# Side-chain substitutions in a nanobody against a MerR family regulator

The target is a MerR family transcriptional regulator from Actinomycetes: MTERGEELGVYAISVVAQLVGTGQQNIRLYERKGLLTPDRTAGGTRQYSNADLAVLQRIGELLEEGLNLAGVAKVLELEAVNARLQGELSRLRSRRT

The starting binder is a nanobody (VHH): QVQLQESGGGLVQPGGSLRLSCAASGFTFSTYFMYWVRQAPEKGLEWVSTIKDASGSTYYKDSVKGRFTVSRDNAKNTLYLQMNSLKPEDAAQYYCARSGYTPELFGYRGQGTQVTVSS

Computed backbone of the complex, before any changes:
Amino acid sequence: MTERGEELGVYAISVVAQLVGTGQQNIRLYERKGLLTPDRTAGGTRQYSNADLAVLQRIGELLEEGLNLAGVAKVLELEAVNARLQGELSRLRSRRT
Amino acid sequence: QVQLQESGGGLVQPGGSLRLSCAASGFTFSTYFMYWVRQAPEKGLEWVSTIKDASGSTYYKDSVKGRFTVSRDNAKNTLYLQMNSLKPEDAAQYYCARSGYTPELFGYRGQGTQVTVSS
């Protein structure tokens, strides 16, 4: 299906479910809980990006560690904030010279 | 710092076998799902296999089911891929990977190990 580079970011739900080791109904639940918002084709079929897949991978890992979905949501939020802050810190450090 | 180091690649004939290894360090290996992905020349990354951290449940791309077996040893921080009944279409650079918020999917991966299948 995927042939080159950036095209790795367009996946059907069945492929995603296999890759992350969860059921399609669980992925739909995560969407309803606001943990991800996949794009859709003109026909209404969900398409998952590389970013969506990274989120789904983390959800799976955190659930396996015993968190519930509320805990997963908080960890995902904190990890996103941490990534943004690390980027800002890197930019400020490069300005010292 | 996350470090992943693949090994075990080589040249085999169709129908042959190889066992790949991946040494992991710089993160708590036992709390992450691990992945095998591969890339043929001028192709994108292709997902091959997943193994969960706690349950050890395994998942495979359809074209490798029954031929490839992923396993892990959490005590040794090592991921394995046993590849049997190798086909020319399996020839690729193989990477072990970890999840992460990187610009590209599977951004936490090693330098890879080459698998070549030739008659």
């Amino acid at each position: 299906m995927t042939e080159r580079g950036e095209e790795l970011g367009v996946y059907a739900i069945s492929v995603v479910a296999q890759l992350v080791g969860t059921g399609q109904q669980n992925i739909r639940l995560y969407e309803r809980k606001g943990l991800l918002t996949p794009d859709r084709t003109a026909g209404g079929t969900r398409q998952y990006s590389n970013a969506d897949l990274a989120v789904l991978q983390r959800i799976g890992e955190l659930l396996e560690e015993g968190l519930n979905l509320a805990g997963v949501a908080k960890v995902l939020e904190l990890e996103a904030v941490n990534a943004r802050l690390q980027g800002e810190l890197s930019r400020l450090r490069s300005r010292r010279t | 710092q996350v470090q992943l180091q693949e090994s075990g690649g080589g040249l085999v004939q169709p129908g042959g076998s190889l066992r790949l290894s991946c040494a992991a360090s710089g993160f708590t290996f036992s709390t992450y799902f691990m992945y095998w992905v591969r890339q043929a020349p001028e192709k994108g990354l292709e997902w091959v296999s997943t193994i969960k951290d706690a349950s050890g449940s395994t998942y495979y791309k359809d074209s490798v089911k029954g031929r490839f077996t992923v396993s892990r040893d959490n005590a040794k921080n090592t991921l394995y891929l046993q590849m049997n009944s190798l086909k020319p279409e399996d020839a690729a650079q193989y990477y072990c990977a970890r999840s992460g918020y990187t610009p590209e999917l599977f951004g936490y991966r090693g330098q890879g190990t080459q698998v070549t299948v030739s008659s």

The site is mostly helical. Target L19 and G21 form an uncharged patch beside Q18, a stretch from N50 to Q57 faces the binder's CDR3 loop, and the acidic E61, E64 and E65 face CDR1 and CDR2. Numbering is sequential along each chain and follows no antibody scheme.

All structures and binding outcomes here are computed, and however reasonable they look, none has been measured. Each variant is made from the running best, initially the starting design, and compared with it.

1. What do Y32->L and S55->N do? Prediction: binding is greatly reduced. Binder Y32 only grazes target R58 and E61, while S55 has a backbone hydrogen bond with target E64. The variant cannot be placed reliably on the target, so its contacts are unknown and neither substitution can be singled out.

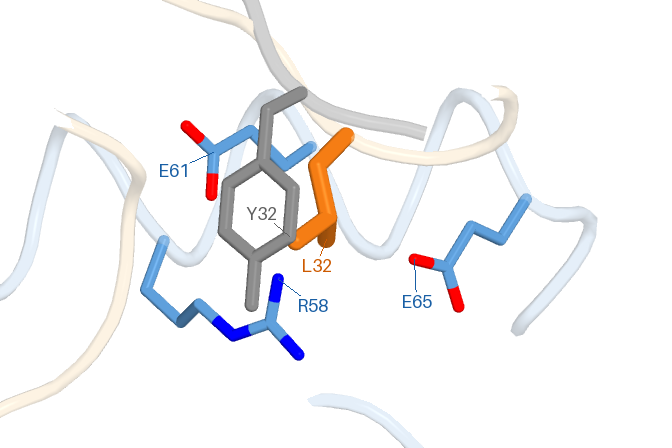
Y32->L beside target R58, E61 and E65, with the old side chain gray, the new one orange and target residues blue. Each close-up shows one of several predicted models, with close polar atoms joined by dashes; the text follows the consensus of the predictions, so the two can differ.

2. How do A54->K and S99->I fare? Prediction: the variant binds worse. Where binder A54 hardly reaches target E64, lysine rests against it and makes a backbone hydrogen bond. Isoleucine keeps serine's contact with target Q57 and adds target A54, but gives up a hydrogen bond to target E61. Binder F33 and Y101 gain contacts, while packing between Y101 and target E79, and between F106 and target L19, disappears. The losses may outweigh the gains.

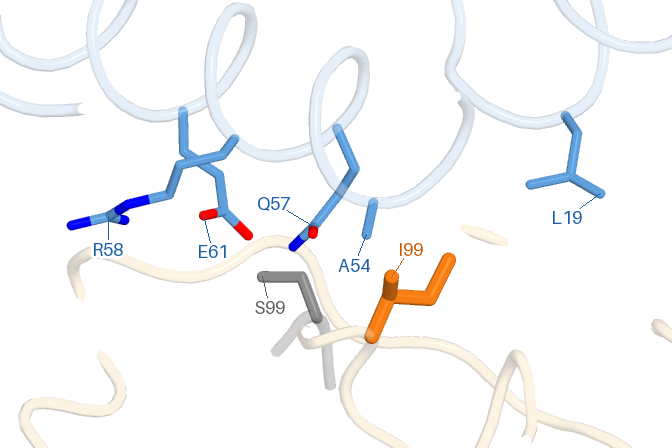
S99->I among target L19, A54, Q57, R58 and E61.

3. What about Y32->E with F33->M? Prediction: binding is sharply reduced. Binder F33 lies against target G60, E61 and E64, with a backbone hydrogen bond to E61. No dependable arrangement emerges for the variant. Methionine may be a poor replacement for the flat ring, and glutamate may be repelled by target E61.

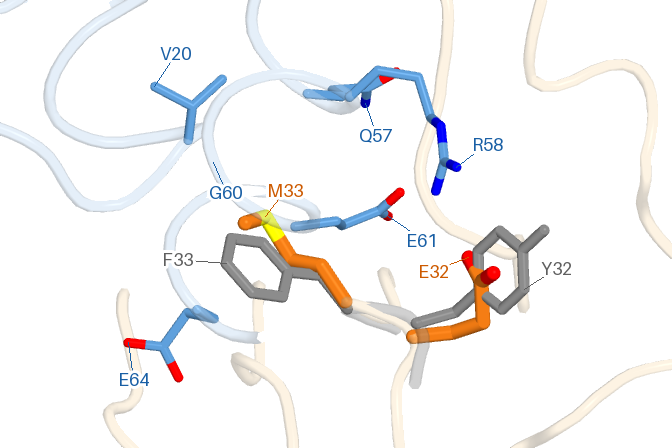
F33->M and Y32->E, overlaid on the earlier pose, with target V20, Q57, R58, G60, E61 and E64.

4. How does the binder respond to T31->R and Y35->T? Prediction: it binds much worse. Binder T31 touches target E65 and Y35 leans on target Q57, but the variant's placement is uncertain. Arginine looks a natural partner for glutamate, yet any benefit may be outweighed by its bulk or by removing the tyrosine ring.

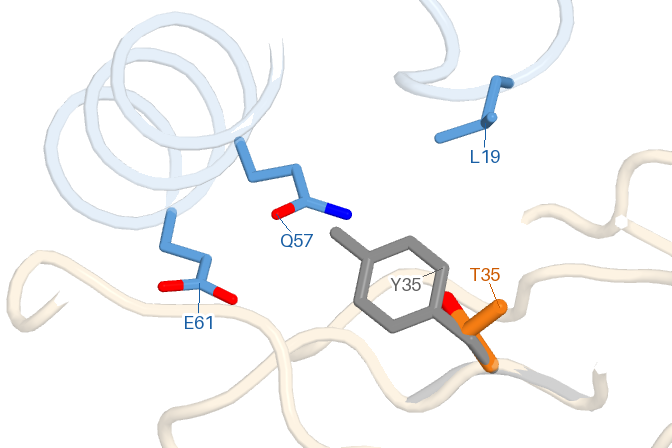
Y35->T, overlaid on the earlier pose, with target L19, Q57 and E61.

5. What follows from Y32->V and Y59->F? Prediction: a large reduction in binding. Binder Y59 sits against target G21, and phenylalanine removes only its hydroxyl. Valine replaces a ring that makes little contact. The old contacts do not explain so large an effect, and the new ones cannot be established.

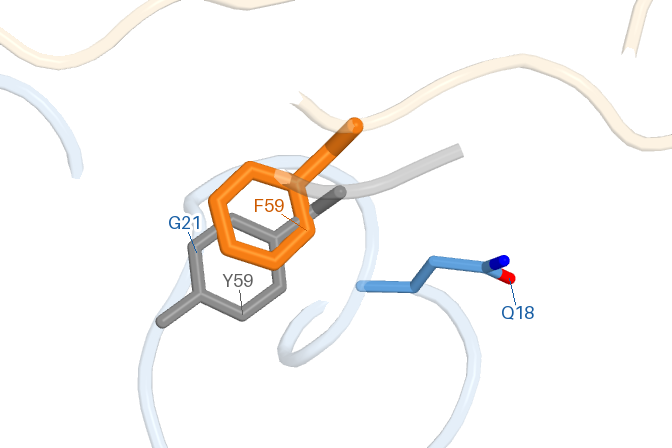
Y59->F beside target Q18 and G21.

6. What happens with F33->H and F106->H? Prediction: the variant binds far worse, with no clear orientation on the target. Binder F33 covers target G60, E61 and E64, and F106 meets target L19. Histidine keeps a ring but is smaller and more polar, so one or both positions may need a more hydrophobic surface.

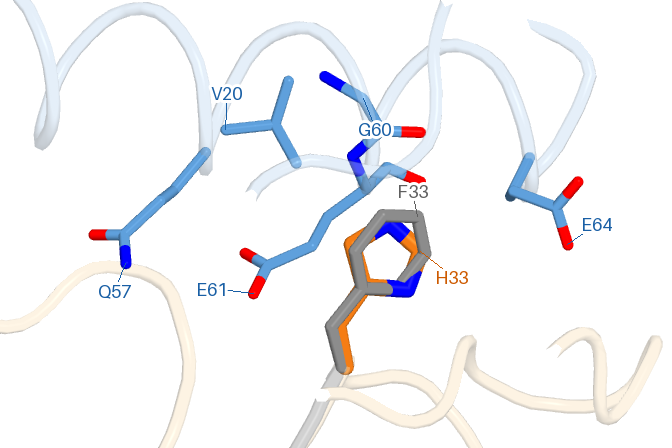
F33->H, overlaid on the earlier pose, with target V20, Q57, G60, E61 and E64.

7. What do A54->K and T102->S do together? Prediction: binding is improved. Lysine turns alanine's glancing contact with target E64 into real packing and forms a salt bridge with target E65. Binder T102 has no consistent partner, and serine only brushes target V55 and A83. Complementing the acidic patch is the likelier explanation, though neither substitution is tested alone. Both enter the running best.

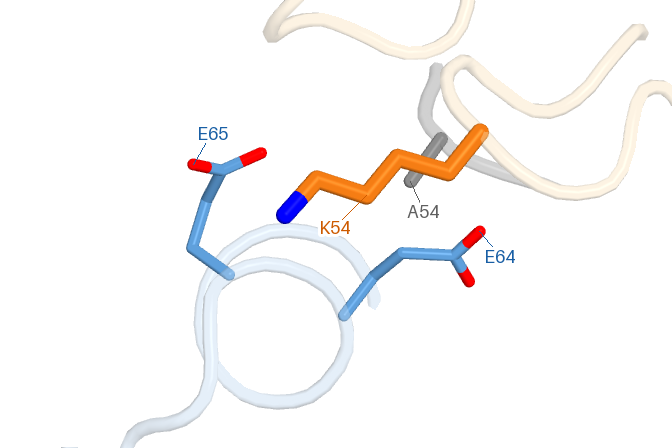
A54->K beside target E64 and E65.

8. How do S99->I and L105->V fare? Prediction: binding is strongly reduced. Binder L105 nestles among target N50, L53, A54 and Q57, and S99 hydrogen-bonds to target E61. The shorter valine may fail to fill leucine's space, and isoleucine has no hydroxyl, but there is no trustworthy structure to confirm either effect.

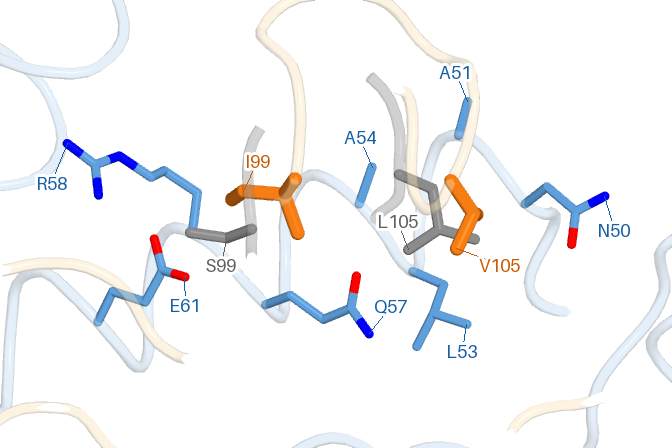
L105->V and S99->I with target N50, A51, L53, A54, Q57, R58 and E61.

9. What about S102->D with L105->G? Prediction: this pair binds much worse, and its position is unresolved. Glycine removes the whole side chain that binder L105 lays against the target helix and makes the loop more flexible. Aspartate adds charge near the nonpolar target V55 and A83. Either could contribute.

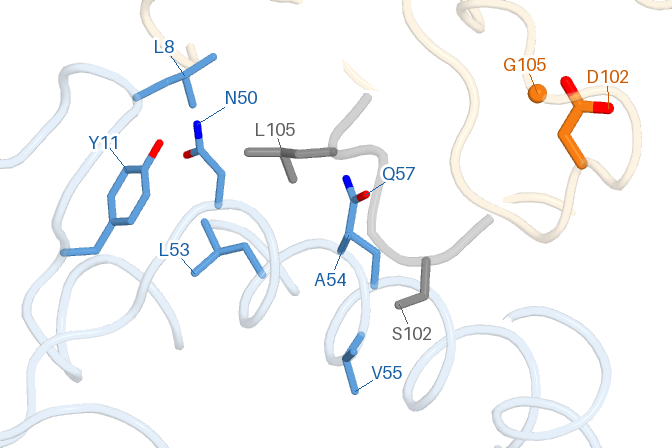
L105->G and S102->D, overlaid on the earlier pose, with target L8, Y11, N50, L53, A54, V55 and Q57.

10. What comes of Y32->R and S102->G? Prediction: the variant binds better. Where tyrosine only skims the surface, arginine presses against target E61 and forms a salt bridge with it. That attraction plausibly outweighs the nearby positive charge of target R58. Glycine swaps serine's faint contacts for another with target A54, and binder Y59 gains packing against target Q18. The credit cannot be divided, and both substitutions are carried forward.

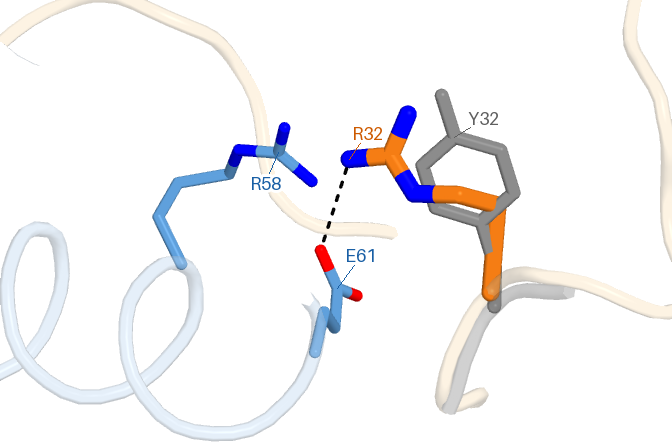
Y32->R beside target R58 and E61.

11. How does the binder respond to F33->R and L105->Y? Prediction: binding is greatly reduced, leaving no reliable model of the complex. Although binder F33 lies on target E61 and E64, its fit over the helix at G60 may matter more than an opposite charge would. Tyrosine may also be too large for leucine's place against target N50, L53 and Q57.

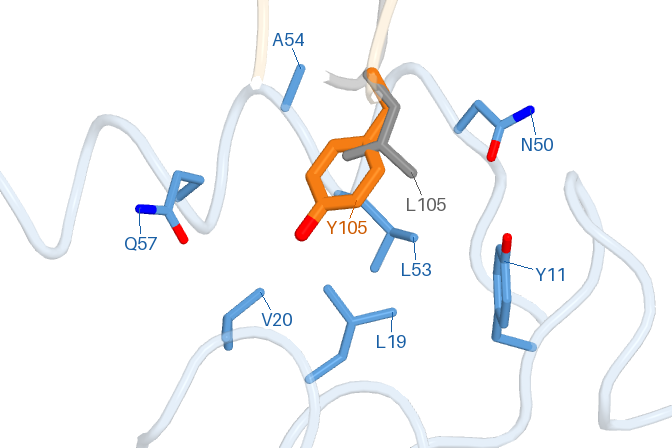
L105->Y among target Y11, L19, V20, N50, L53, A54 and Q57.

12. What is the effect of R32->W and K52->L? Prediction: much worse binding. Binder R32 pairs with target E61, and K52 hydrogen-bonds to the backbone of target G21. The variant's contacts are uncertain, but tryptophan cannot form a salt bridge and leucine's side chain cannot donate a hydrogen bond. Losing positive charge near an acidic surface may also hurt.

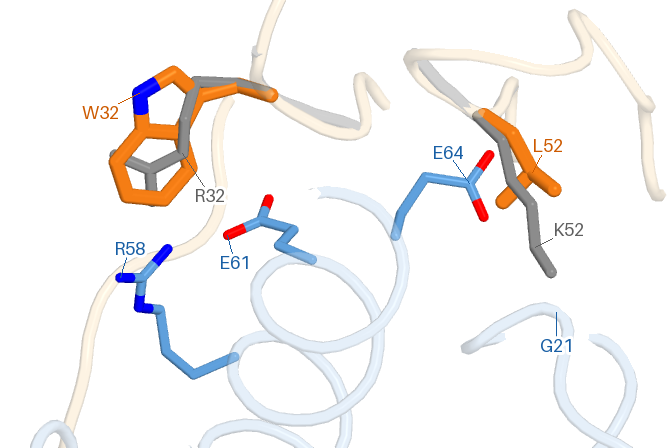
R32->W and K52->L, overlaid on the earlier pose, with target G21, R58, E61 and E64.

13. What about R32->E with Y59->Q? Prediction: binding is heavily reduced, and no convincing placement emerges. Reversing the charge at binder position 32 probably turns attraction to target E61 into repulsion. Glutamine also removes the ring that Y59 rests on target Q18 and G21.

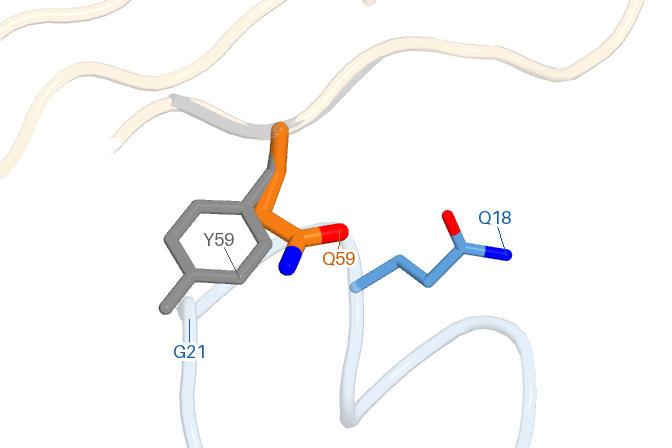
Y59->Q, overlaid on the earlier pose, with target Q18 and G21.

14. How do E104->Y and F106->Y fare? Prediction: the variant binds far worse. Binder E104 scarcely meets target A54, whereas F106 fits against target L19 and Q57. An added hydroxyl may be hard to accommodate there, or a new ring at 104 may disturb CDR3. Without a settled structure, both ideas are tentative.

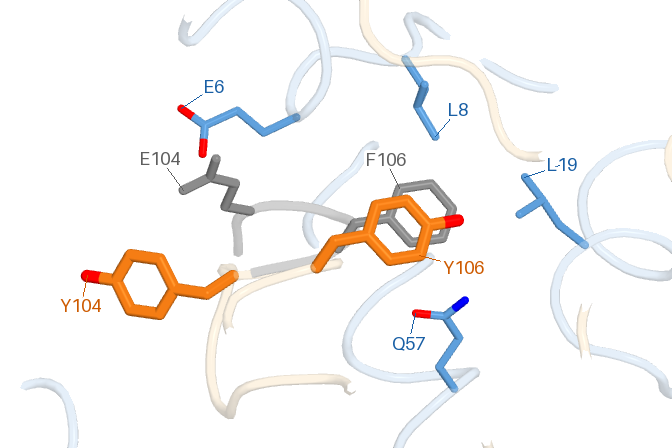
F106->Y and E104->Y with target E6, L8, L19 and Q57.

15. What happens with D53->S and S99->I? Prediction: binding is improved. Binder D53 holds a negative charge near target E64 and E65, while serine hydrogen-bonds to E64 through backbone and side chain. Isoleucine again trades the hydrogen bond to target E61 for packing on target A54. The binder shifts: Y35 now lies on target L19 and hydrogen-bonds to target Q57 instead of packing there, and K52 reaches target E64. Binder Y59 and P103 lose contact with target Q18 and A51, respectively. Since S99->I also appears in variants predicted to bind worse, relief of charge repulsion is a plausible cause, though it is not isolated. Both substitutions join the running best.

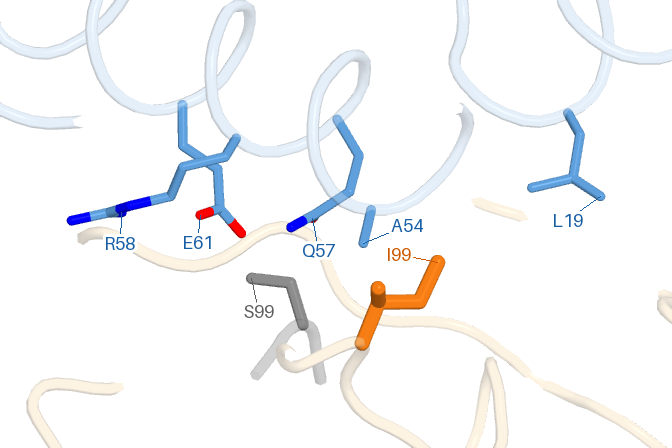
S99->I with target L19, A54, Q57, R58 and E61.

16. What do Y59->R and I99->Y do? Prediction: binding is sharply reduced. Arginine still meets target G21, and tyrosine still meets target A54 and Q57. Binder Y35 moves its packing from target L19 to Q57, D62 loses its hydrogen bond to target Q18, and P103 gains a backbone hydrogen bond with target N50. These modest rearrangements do not readily explain the size of the drop.

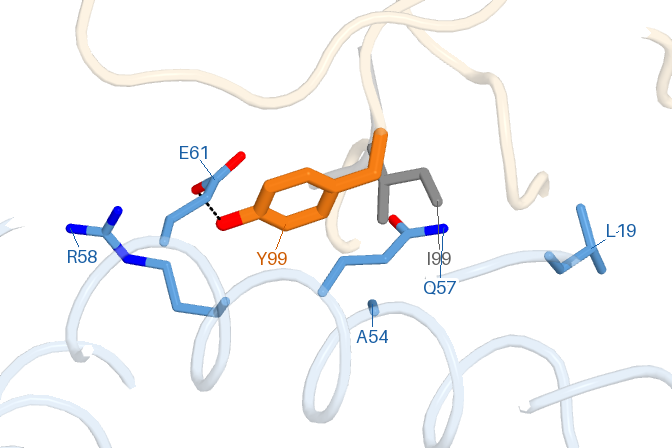
I99->Y among target L19, A54, Q57, R58 and E61.

17. What follows from I99->L and L105->H? Prediction: the variant binds much worse. Leucine at 99 keeps contact with target Q57 and exchanges target A54 for L53. Histidine finds no stable partner where binder L105 rests on target N50 and L53, and Y101 loses its hydrogen bond to target E79. This suggests a looser hold by CDR3.

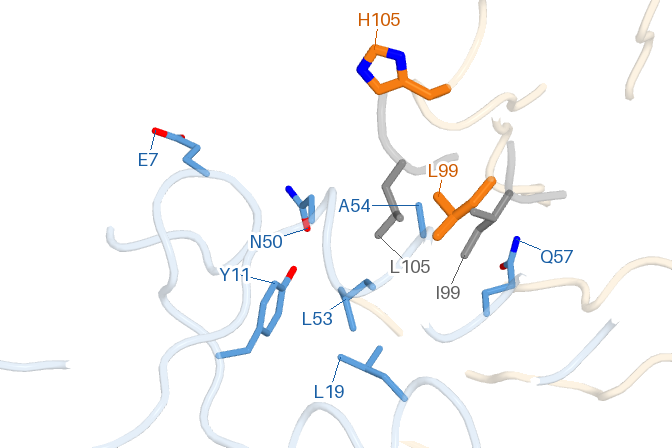
I99->L and L105->H with target E7, Y11, L19, N50, L53, A54 and Q57.

18. How do R32->Y and S55->V fare? Prediction: binding is greatly reduced. Tyrosine lies against target E61 but cannot replace arginine's salt bridge. Valine only grazes target E64, where serine makes backbone and side-chain hydrogen bonds. Both substitutions remove polar links to the acidic patch, which probably explains the result.

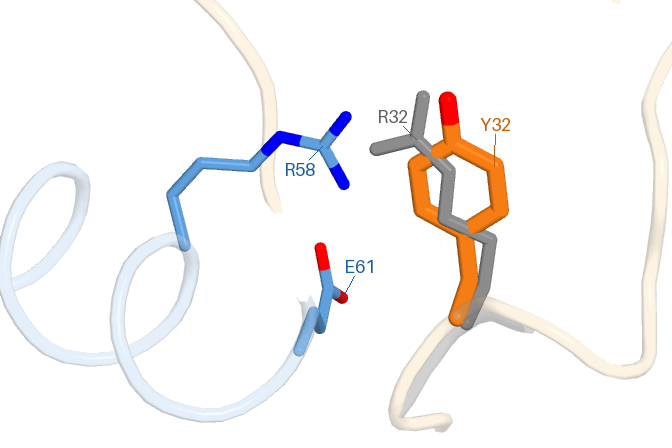
R32->Y beside target R58 and E61.

19. What comes of F33->K and S55->N? Prediction: far worse binding, with no well-defined complex. Lysine lacks the flat face that binder F33 presents to target G60, E61 and E64. Asparagine can form hydrogen bonds, but may be too long to reproduce those between S55 and target E64.

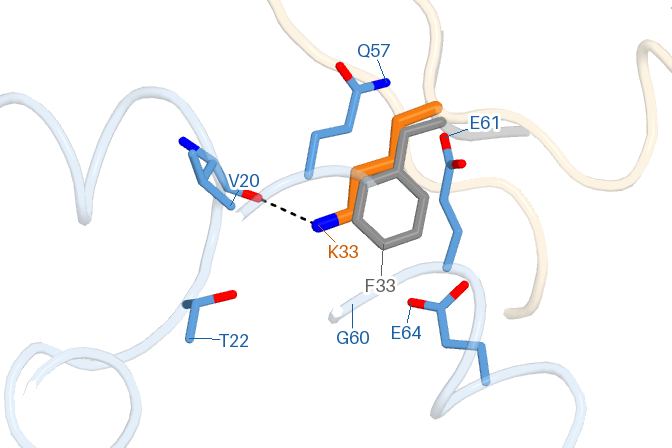
F33->K among target V20, T22, Q57, G60, E61 and E64.

The overall best is variant 15, which is predicted to bind far better than the start and has a confidently modelled interface. It carries Y32->R, D53->S, A54->K, S99->I and T102->G.

Its sequence is: QVQLQESGGGLVQPGGSLRLSCAASGFTFSTRFMYWVRQAPEKGLEWVSTIKSKSGSTYYKDSVKGRFTVSRDNAKNTLYLQMNSLKPEDAAQYYCARIGYGPELFGYRGQGTQVTVSS

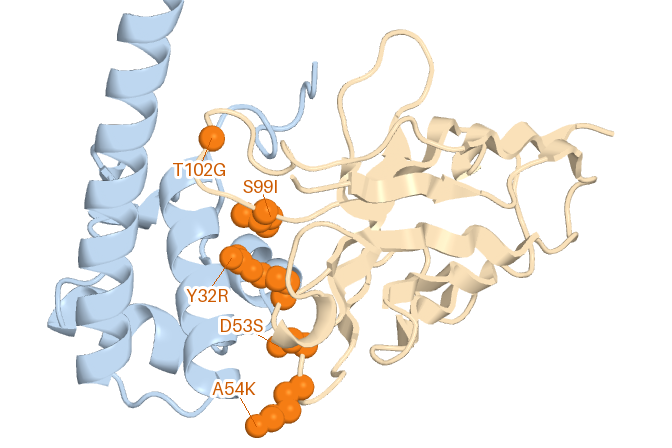
The whole final complex, with the target pale blue, the binder pale orange and side chains that differ from the start as orange spheres.

## What the predictions favor

Around target E61, E64 and E65, the predictions favor positive or small polar side chains. Binder R32 forms a salt bridge with target E61, and T31 hydrogen-bonds to target E65. Binder S53, K54 and S55 all engage target E64, with K54 now contributing packing and a backbone hydrogen bond rather than its earlier salt bridge. Charge is not enough everywhere: every variant replacing binder F33 is predicted to bind much worse, even with lysine or arginine there.

Along target N50 to Q57, they favor hydrophobic side chains of the right size. No variant replacing binder L105 holds up, whether the new residue is smaller or larger. Binder I99 fits against target A54 and Q57, but is part of a predicted improvement only alongside S53. Nearby, binder Y101 supplies both packing and a hydrogen bond to target E79.

Around target Q18, L19 and G21, the favored design uses the aromatic rings of binder Y35, W47 and Y59, with hydrogen bonds from T50, K52, Y60 and D62. Of these, W47, T50, Y60 and D62 are never varied.

Because the substitutions come in pairs, each single-position preference is an inference. Taken together, the predictions favor keeping binder F33, L105 and F106, avoiding acidic residues at binder positions 32 and 53, and preserving the polar contacts at 32, 52 and 55 rather than trading them for hydrophobic bulk.